Interviewer: An exposed leucine sits on a helix amid glutamates and arginines, with a beta strand alongside. That is our site on a YciI family protein from Niveibacterium, and the binder is a nanobody.

The target sequence is MFLILLDYVAPAAEIDRHVEAHRRHLAEQYAAGRLLLSGPQVPREGGVIIACVRAREEVEAVMLRDPFVVADVVRYRVIEFVARASHPALGSFIEAPTV

The starting nanobody is AVQLQASGGGFVQPGGSLRLSCAASGFTNGGNFIGWFRQAPGKEREFVSAIYIPGGTTYYADSVKGRFTISRDNSKNTVYLQMNSLRAEDTATYYCAALEYSRNSIRGPENYWGQGTQVTVSS

Predicted starting complex, target first:
């Protein structure tokens, strides 16, 4: 599992110019089964994305297409973690801890 | 520091072909991705293609699939973009870009941009 933390590095007005394209990109990634959950941070200083892909390479391939990254208005960090426990409704999206 | 030198832009008629080159150096971990982005006047910069250096996996924007091919010469650390069946909408400044993970991956990736090369597709 991967946690992607986006930090805005441009004014909100600049970020807002790309929001629609960013959401469209995320919709495509959700349809491909690569993302589990995403949303803006509170306070709105960036975003959070949880990816259910196999390797960091796949995360970076997703992020290369993100309009926020392409426009250079965010920086992001990638944290891999093992899903040791989850809500039962998420079971089909979560990798087993021991595998 | 990572250095990227793009070349191969030019003027071509619709349906024609061009080959872009990106010579890369200065990676500390051998690099993770090298790819191409483009920006037409008055438009947003957009992803074109990338190659994952360790595994060789290739990625393409839907608008260029089947027409463009990215490849790598391992002996020269050079990435190529073969652009076939060019159309007027492919007219743009093309940028070579690279991504390298920090040593521990906790810090996030480092992005590097080369200077652009102009591709013009016109009669």
């Amino acid at each position: 599992m991967f946690l992607i933390l986006l930090d805005y590095v441009a004014p909100a007005a600049e970020i807002d110019r790309h929001v629609e394209a960013h959401r469209r990109h995320l919709a495509e990634q959700y349809a491909a089964g690569r993302l589990l959950l995403s949303g803006p941070q509170v306070p709105r200083e960036g975003g959070v994305i949880i990816a259910c892909v196999r390797a960091r390479e796949e995360v970076e391939a997703v992020m290369l297409r993100d309009p926020f990254v392409v426009a250079d208005v965010v920086r992001y960090r990638v944290i891999e973690f093992v899903a040791r426990a989850s809500h039962p409704a998420l079971g089909s999206f979560i990798e087993a801890p021991t595998v | 520091a990572v250095q990227l030198q793009a070349s191969g832009g030019g003027f071509v008629q619709p349906g024609g072909s061009l080959r872009l080159s990106c010579a890369a150096s200065g990676f500390t971990n051998g690099g993770n991705f090298i790819g191409w982005f483009r920006q037409a006047p008055g438009k947003e910069r957009e992803f074109v293609s990338a190659i994952y250096i360790p595994g060789g996996t290739t990625y393409y924007a839907d608008s260029v699939k089947g027409r463009f091919t990215i490849s790598r010469d391992n002996s020269k650390n050079t990435v190529y973009l073969q652009m076939n069946s060019l159309r007027a909408e492919d007219t743009a400044t093309y940028y070579c870009a690279a991504l390298e993970y920090s040593r521990n991956s906790i810090r996030g990736p480092e992005n590097y941009w080369g200077q652009g090369t102009q591709v013009t597709v016109s009669s």

How do they meet?

Designer: All structures and outcomes here are computed, with each mutation's effect inferred from a predicted interface rather than measured. Numbering is sequential along each chain, with no antibody scheme. The binder's Phe33 and Phe47 cover that leucine, target Leu64, while CDR2 meets target Glu57 and CDR3 reaches toward the strand. Each mutant is compared with the baseline, the best design so far.

Interviewer: Binder Tyr101, in CDR3, rests against target Arg56 and Glu60. Does Tyr101 to Gln hurt or help?

Designer: Neither, by prediction, so the baseline stays. Glutamine cannot be placed reliably, but the ring seems dispensable.

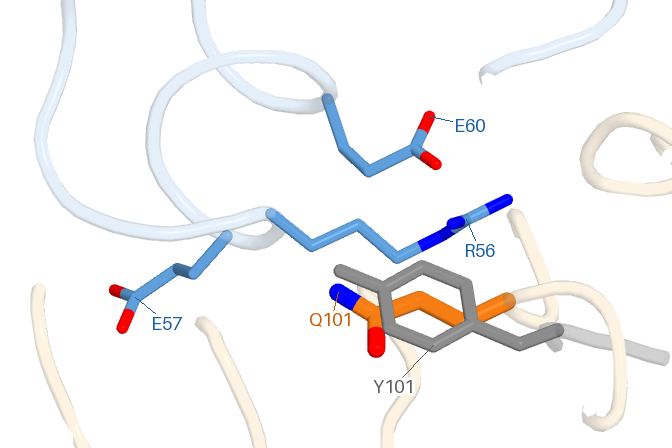
Tyr101 to Gln, with the old side chain gray, the new one orange, and target Arg56, Glu57 and Glu60 blue. Each close-up shows one of several predicted models, with close polar atoms joined by dashes; the text goes by what most predictions agree on, which may be fewer bonds.

Interviewer: In CDR2, Ala50 grazes target Leu64, while Tyr52 leans on target Glu57 and Thr57 hydrogen-bonds to it. How would Ala50 to Ile, Tyr52 to Arg, Thr57 to Asn and Tyr101 to His fare?

Designer: Likely worse than the baseline. The modelled pose is uncertain, though disturbing the partners of target Glu57 is a plausible cost.

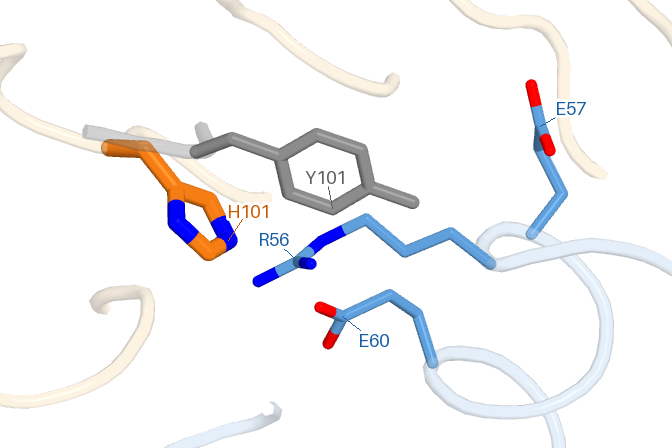
Tyr101 to His beside target Arg56, Glu57 and Glu60.

Interviewer: Take just those tyrosines. With Tyr52 to Ser and Tyr101 to Glu, is binding tightened or loosened?

Designer: Loosened, the prediction says, with no dependable geometry. Serine would cover less of target Glu57, and glutamate might repel target Glu60, but the effects cannot be separated.

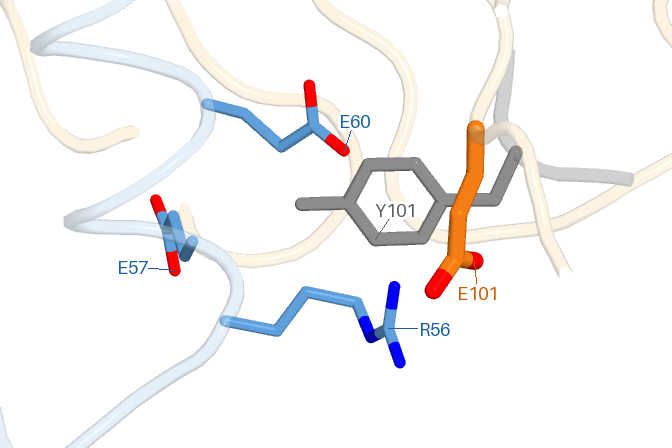
Tyr101 to Glu beside target Arg56, Glu57 and Glu60.

Interviewer: Binder Ile106 only brushes target Arg77, as Ala50 does target Leu64. Do Ala50 to Tyr and Ile106 to Leu make the binder less sticky?

Designer: Yes, it is predicted to be less sticky. The new contacts are unresolved; tyrosine may be too bulky for the space beside the helix.

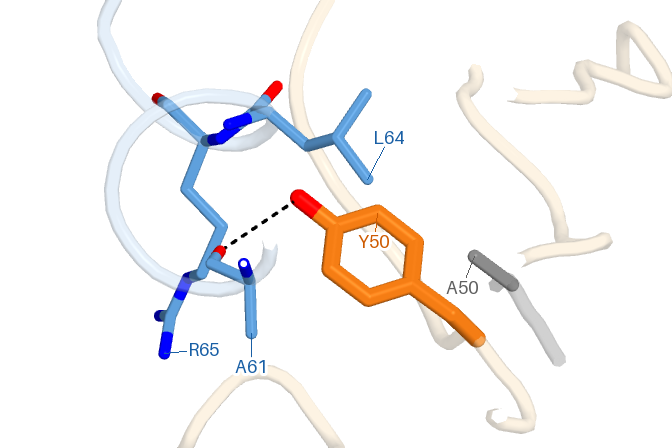
Ala50 to Tyr near target Ala61, Leu64 and Arg65.

Interviewer: Tyr101 to Ala removes the ring lying against target Arg56 and Glu60. How is the favourability of binding affected?

Designer: It is computed to be about the same, so tyrosine stays. Alanine makes no lasting contact, but hydrogen bonds appear from binder Glu44 to target His18 and from the binder's Arg107 backbone to target Arg56, perhaps compensating.

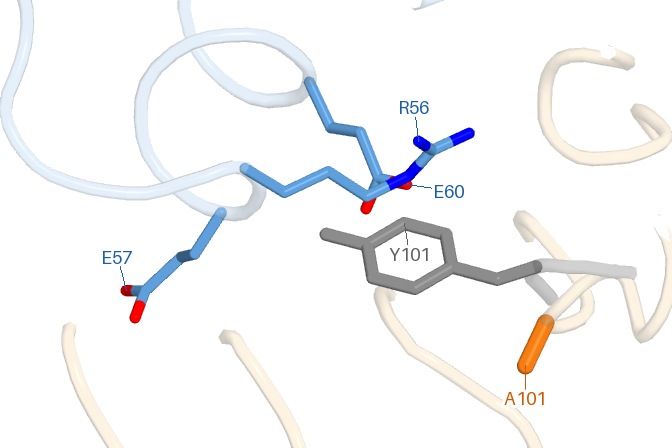
Tyr101 to Ala with target Arg56, Glu57 and Glu60.

Interviewer: Binder Ser105 has no regular partner, and Gly108 skims target Arg56, Tyr76 and Arg77. Which way would binding move with Tyr52 to Phe, Tyr101 to Asn, Ser105 to Thr and Gly108 to Ala?

Designer: Downward is the expectation. With no trustworthy pose, the contacts cannot explain why.

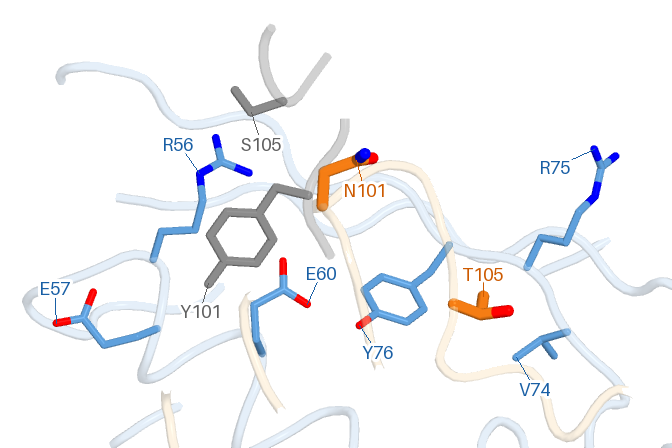
Tyr101 to Asn and Ser105 to Thr, with target Arg56, Glu60, Arg75 and Tyr76.

Interviewer: Binder Ile106 and Gly108 both touch the target's strand only lightly. Do Ile106 to Asn and Gly108 to Pro hurt or help?

Designer: They help in the prediction, and both enter the baseline. Pro108 settles against target Arg77, Asn106 lightly touches Arg56 and the strand on the target, and binder Ala50 closes on target Leu64. That comes despite binder Thr57 and Tyr59 losing their hydrogen bonds to target Glu57, and binder Asp62 nearing the like-charged target Glu28. Proline may stiffen the loop usefully, though neither mutation is isolated.

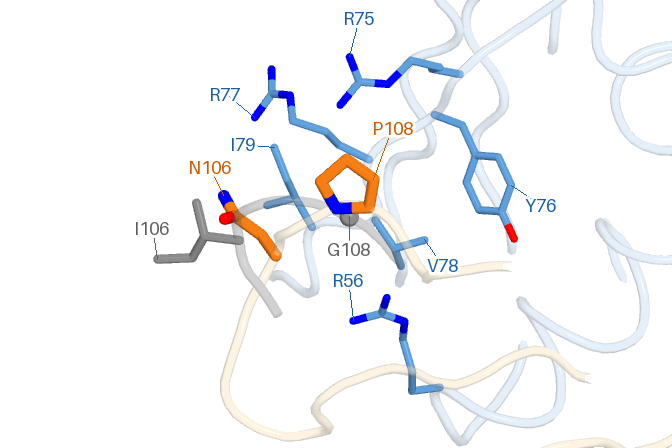
Ile106 to Asn and Gly108 to Pro, with target Arg56 and Arg75 through Ile79.

Interviewer: Binder Pro109 now lies against target Glu60 and Tyr76, and both Tyr52 and Tyr101 touch target Glu57. How would Tyr52 to Gly, Tyr101 to Leu, Asn106 to Asp and Pro109 to Arg fare?

Designer: Likely far worse, with no settled pose predicted. Losing the ring at 52 and the proline's rigidity could both contribute.

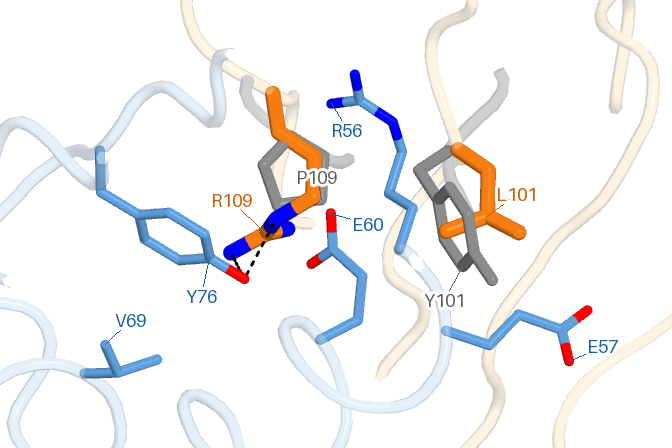
Pro109 to Arg and Tyr101 to Leu, with target Arg56, Glu60, Val69 and Tyr76.

Interviewer: Phe33, in CDR1, spans target Glu57, Glu60, Ala61 and Leu64. Binder Ser102 and Arg107 graze target Arg56, and Pro108 meets target Arg77. Do Phe33 to Ile, Ser102 to Ala, Arg107 to Lys and Pro108 to Tyr tighten or loosen binding?

Designer: They loosen it, by the look of the prediction. The arrangement is unclear, but isoleucine may cover the helix less well than a broad ring.

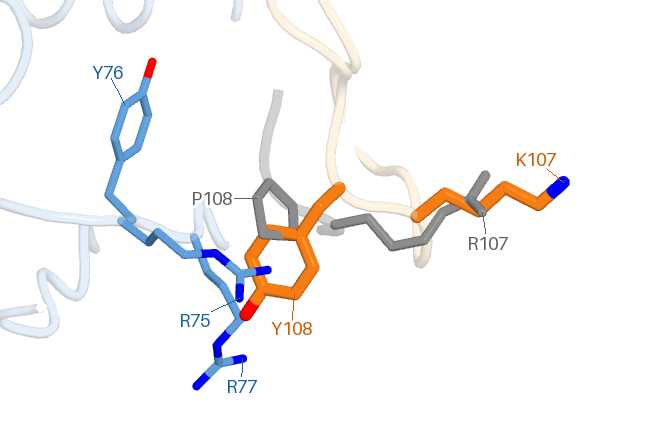
Pro108 to Tyr and Arg107 to Lys, overlaid on the baseline's pose, with target Arg75, Tyr76 and Arg77.

Interviewer: Binder Tyr59 sits against target Ala61. With Phe33 to Asn, Tyr59 to Met, Tyr101 to Asn and Pro108 to Leu, is the binder less sticky?

Designer: Yes, far less, as modelled. No reliable pose emerges. Again Phe33 and Pro108 change together, so I suspect both without being able to blame either.

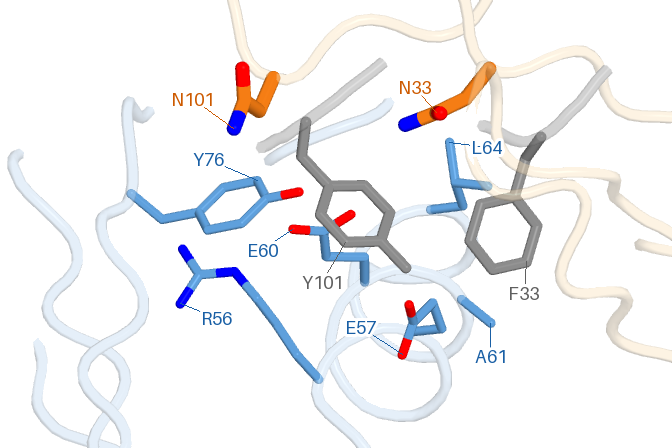
Phe33 to Asn and Tyr101 to Asn, with target Glu57, Glu60, Ala61 and Leu64.

Interviewer: Within CDR3, which touches both helix and strand, how do Tyr101 to Pro, Asn106 to Gln, Pro108 to Ser and Pro109 to Thr affect favourability?

Designer: Predicted binding is essentially unaffected, and the baseline stands. Pro101 and Gln106 make only glancing contact, while Ser108 meets target Arg75. Thr109 pairs backbone to backbone with target Tyr76, and the CDR2 hydrogen bonds to target Glu57 return. Losses, including binder Ser105's backbone bond to target Arg56, may offset those gains.

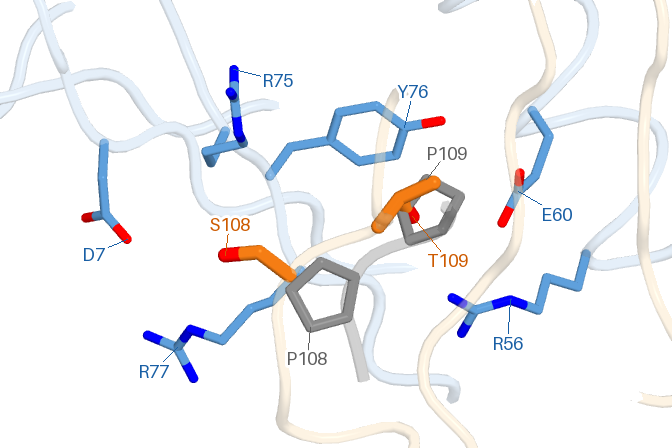
Pro109 to Thr and Pro108 to Ser, with target Glu60, Arg75, Tyr76 and Arg77.

Interviewer: The baseline still has that Ser105 bond, and Tyr59 against target Ala61. Where would binding go with Tyr59 to Phe, Ser102 to Phe, Ser105 to Gly and Asn106 to Leu?

Designer: Sharply downward, by prediction. Every mutation removes a polar group, which may suit this charged surface poorly, but the structure is too uncertain to say.

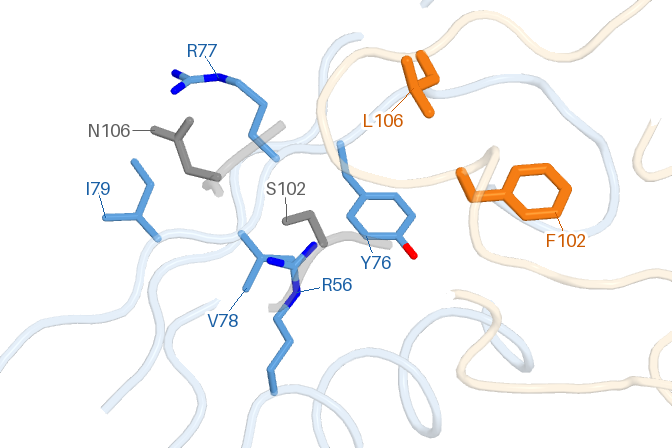
Ser102 to Phe and Asn106 to Leu, overlaid on the baseline's pose, with target Arg56 and Tyr76 through Ile79.

Interviewer: Asn111, in CDR3, has no consistent contact with the target. Does Asn111 to Met hurt or help?

Designer: It helps predicted binding greatly and joins the baseline. Met111 and binder Leu99 both reach target Leu64, while binder Phe47 and Ala50 leave it and the Ser105 bond goes. This mutation stands alone, so it earns the credit. A flexible, nonpolar side chain probably suits the exposed leucine's surroundings better than a short amide.

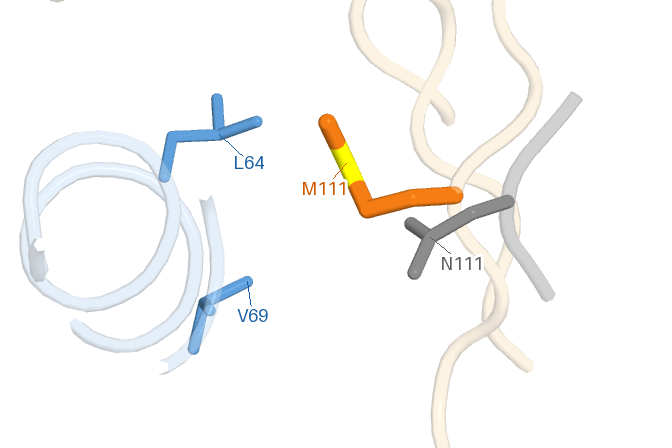
Asn111 to Met beside target Leu64 and Val69.

Interviewer: Binder Leu99 now touches target Glu60 and Leu64, and Pro109 target Glu60 and Tyr76. Binder Asn32 and Arg107 lack stable partners. How would Asn32 to Gly, Leu99 to Phe, Arg107 to Gly and Pro109 to Thr fare?

Designer: Better, the prediction suggests, and all four are carried forward. Phe99 covers target Leu64 and Val69, while Met111 shifts to target Arg75. Gly107 and Thr109 pair with the backbone of target Val78 and Tyr76 respectively, and both hydrogen-bond to target Arg56. Thr109 also bonds to target Glu60, and Gly32 stays unengaged.

The loop seems to run along the strand's edge, where threonine offers a backbone NH and a hydroxyl that proline lacks. Still, Thr109 appears earlier in a mutant with no net gain, so I credit the combination.

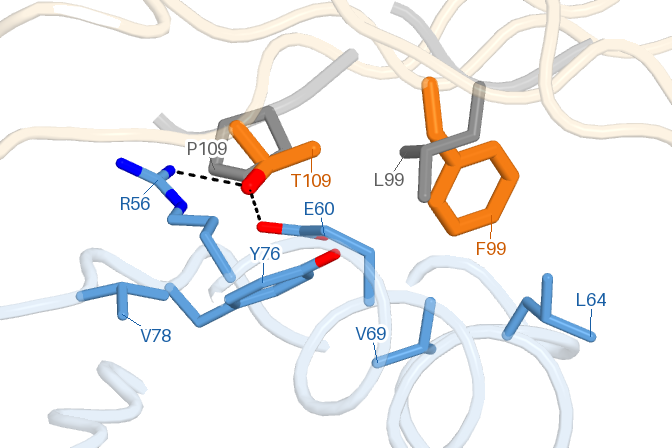
Pro109 to Thr and Leu99 to Phe, with target Arg56, Glu60, Leu64, Val69, Tyr76 and Val78.

Interviewer: Given those contacts, and Tyr101 still on target Arg56 and Glu60, what happens to favourability with Phe99 to Leu, Tyr101 to Pro, Gly107 to Leu and Met111 to Arg?

Designer: It is computed to fall steeply. Arg111 forms a salt bridge with target Asp72, but Leu107 loses glycine's backbone bonds, Leu99 misses target Val69, and binder Asn106 lets go of target Ile79 and Glu80. The new charge pair apparently cannot repay the lost grip on the strand.

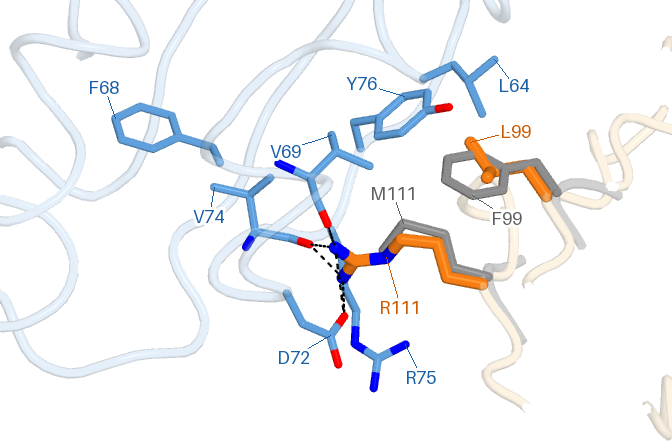
Met111 to Arg and Phe99 to Leu, with target Leu64, Val69, Asp72 and Tyr76.

Interviewer: Binder Tyr52 still leans on target Glu57. Does Tyr52 to Lys make the binder less sticky?

Designer: Yes, much less in the prediction. Lysine touches that glutamate without forming a salt bridge. Elsewhere, binder Phe33 loses target Ala61, and binder Glu44 loses its salt bridge to target Arg17. Tyrosine probably helps seat the binder in a way that an opposite charge does not, which fits the other losing mutants at 52.

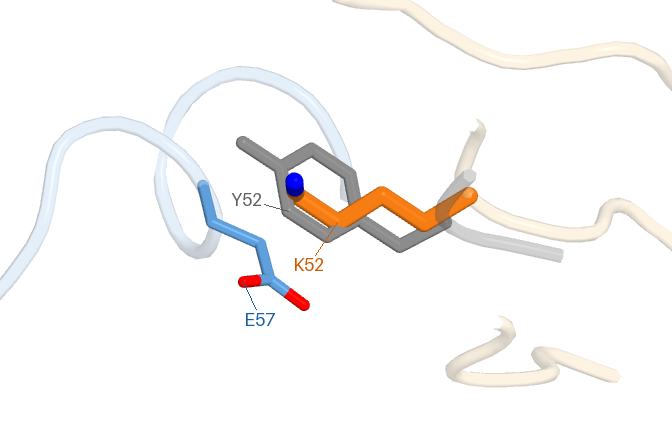
Tyr52 to Lys beside target Glu57.

Interviewer: Pro54, in CDR2, makes no persistent target contact. How does favourability respond to Pro54 to Gly with Phe99 to Leu, Tyr101 to Pro and Gly107 to Leu?

Designer: It goes down, as modelled. Gly54 remains unengaged and Met111 returns to target Leu64, but Leu107 again loses the pairing with target Val78, and Asn106 again releases the strand. Glycine may permit a backbone shape that leucine resists. The drop is smaller than with Arg111, hinting that methionine is preferable, although position 54 differs too.

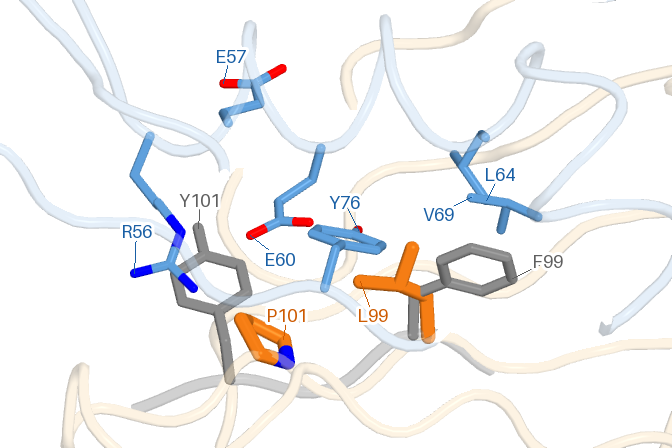
Phe99 to Leu and Tyr101 to Pro, with target Arg56, Glu60, Leu64 and Val69.

Interviewer: Which design ranks highest overall?

Designer: The one carrying Asn32 to Gly, Leu99 to Phe, Ile106 to Asn, Arg107 to Gly, Gly108 to Pro, Pro109 to Thr and Asn111 to Met. It is predicted to bind far better than the start, with a confidently modelled interface.

Its sequence is AVQLQASGGGFVQPGGSLRLSCAASGFTNGGGFIGWFRQAPGKEREFVSAIYIPGGTTYYADSVKGRFTISRDNSKNTVYLQMNSLRAEDTATYYCAAFEYSRNSNGPTEMYWGQGTQVTVSS

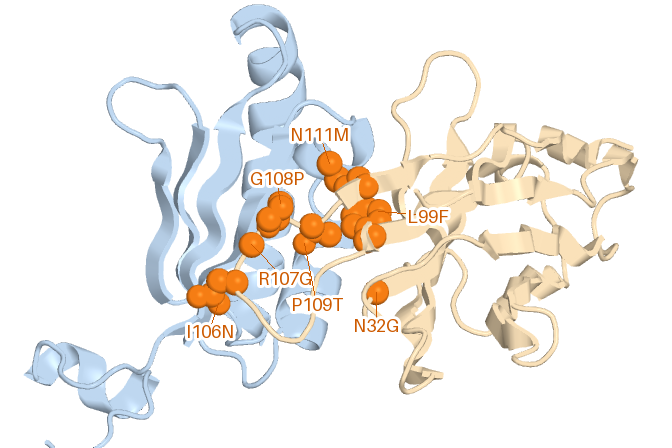
The whole final complex, with the target pale blue, the binder pale orange, and side chains that differ from the start as orange spheres.

Interviewer: So what does this target want from a binder?

Designer: The predictions favor nonpolar cover over target Leu64, Val69 and Val70, supplied by binder Phe33, Phe37, Phe47, Phe99 and Trp113. Methionine at binder position 111 gives the clearest single gain. Around target Glu57, they favor the binder's Tyr52 ring, with hydrogen bonds from Thr57 and Tyr59. Along the strand, they favor Asn106, Gly107, Pro108 and Thr109, a CDR3 stretch that pairs with the target's backbone and also holds its Arg56 and Glu60.

Binder position 101 looks tolerant, at least of glutamine or alanine in the starting design. The predictions argue against lysine at 52 and, less certainly because those mutations come in groups, against bulk at 50, leucine at 107, arginine at 111 or losing the ring at 33.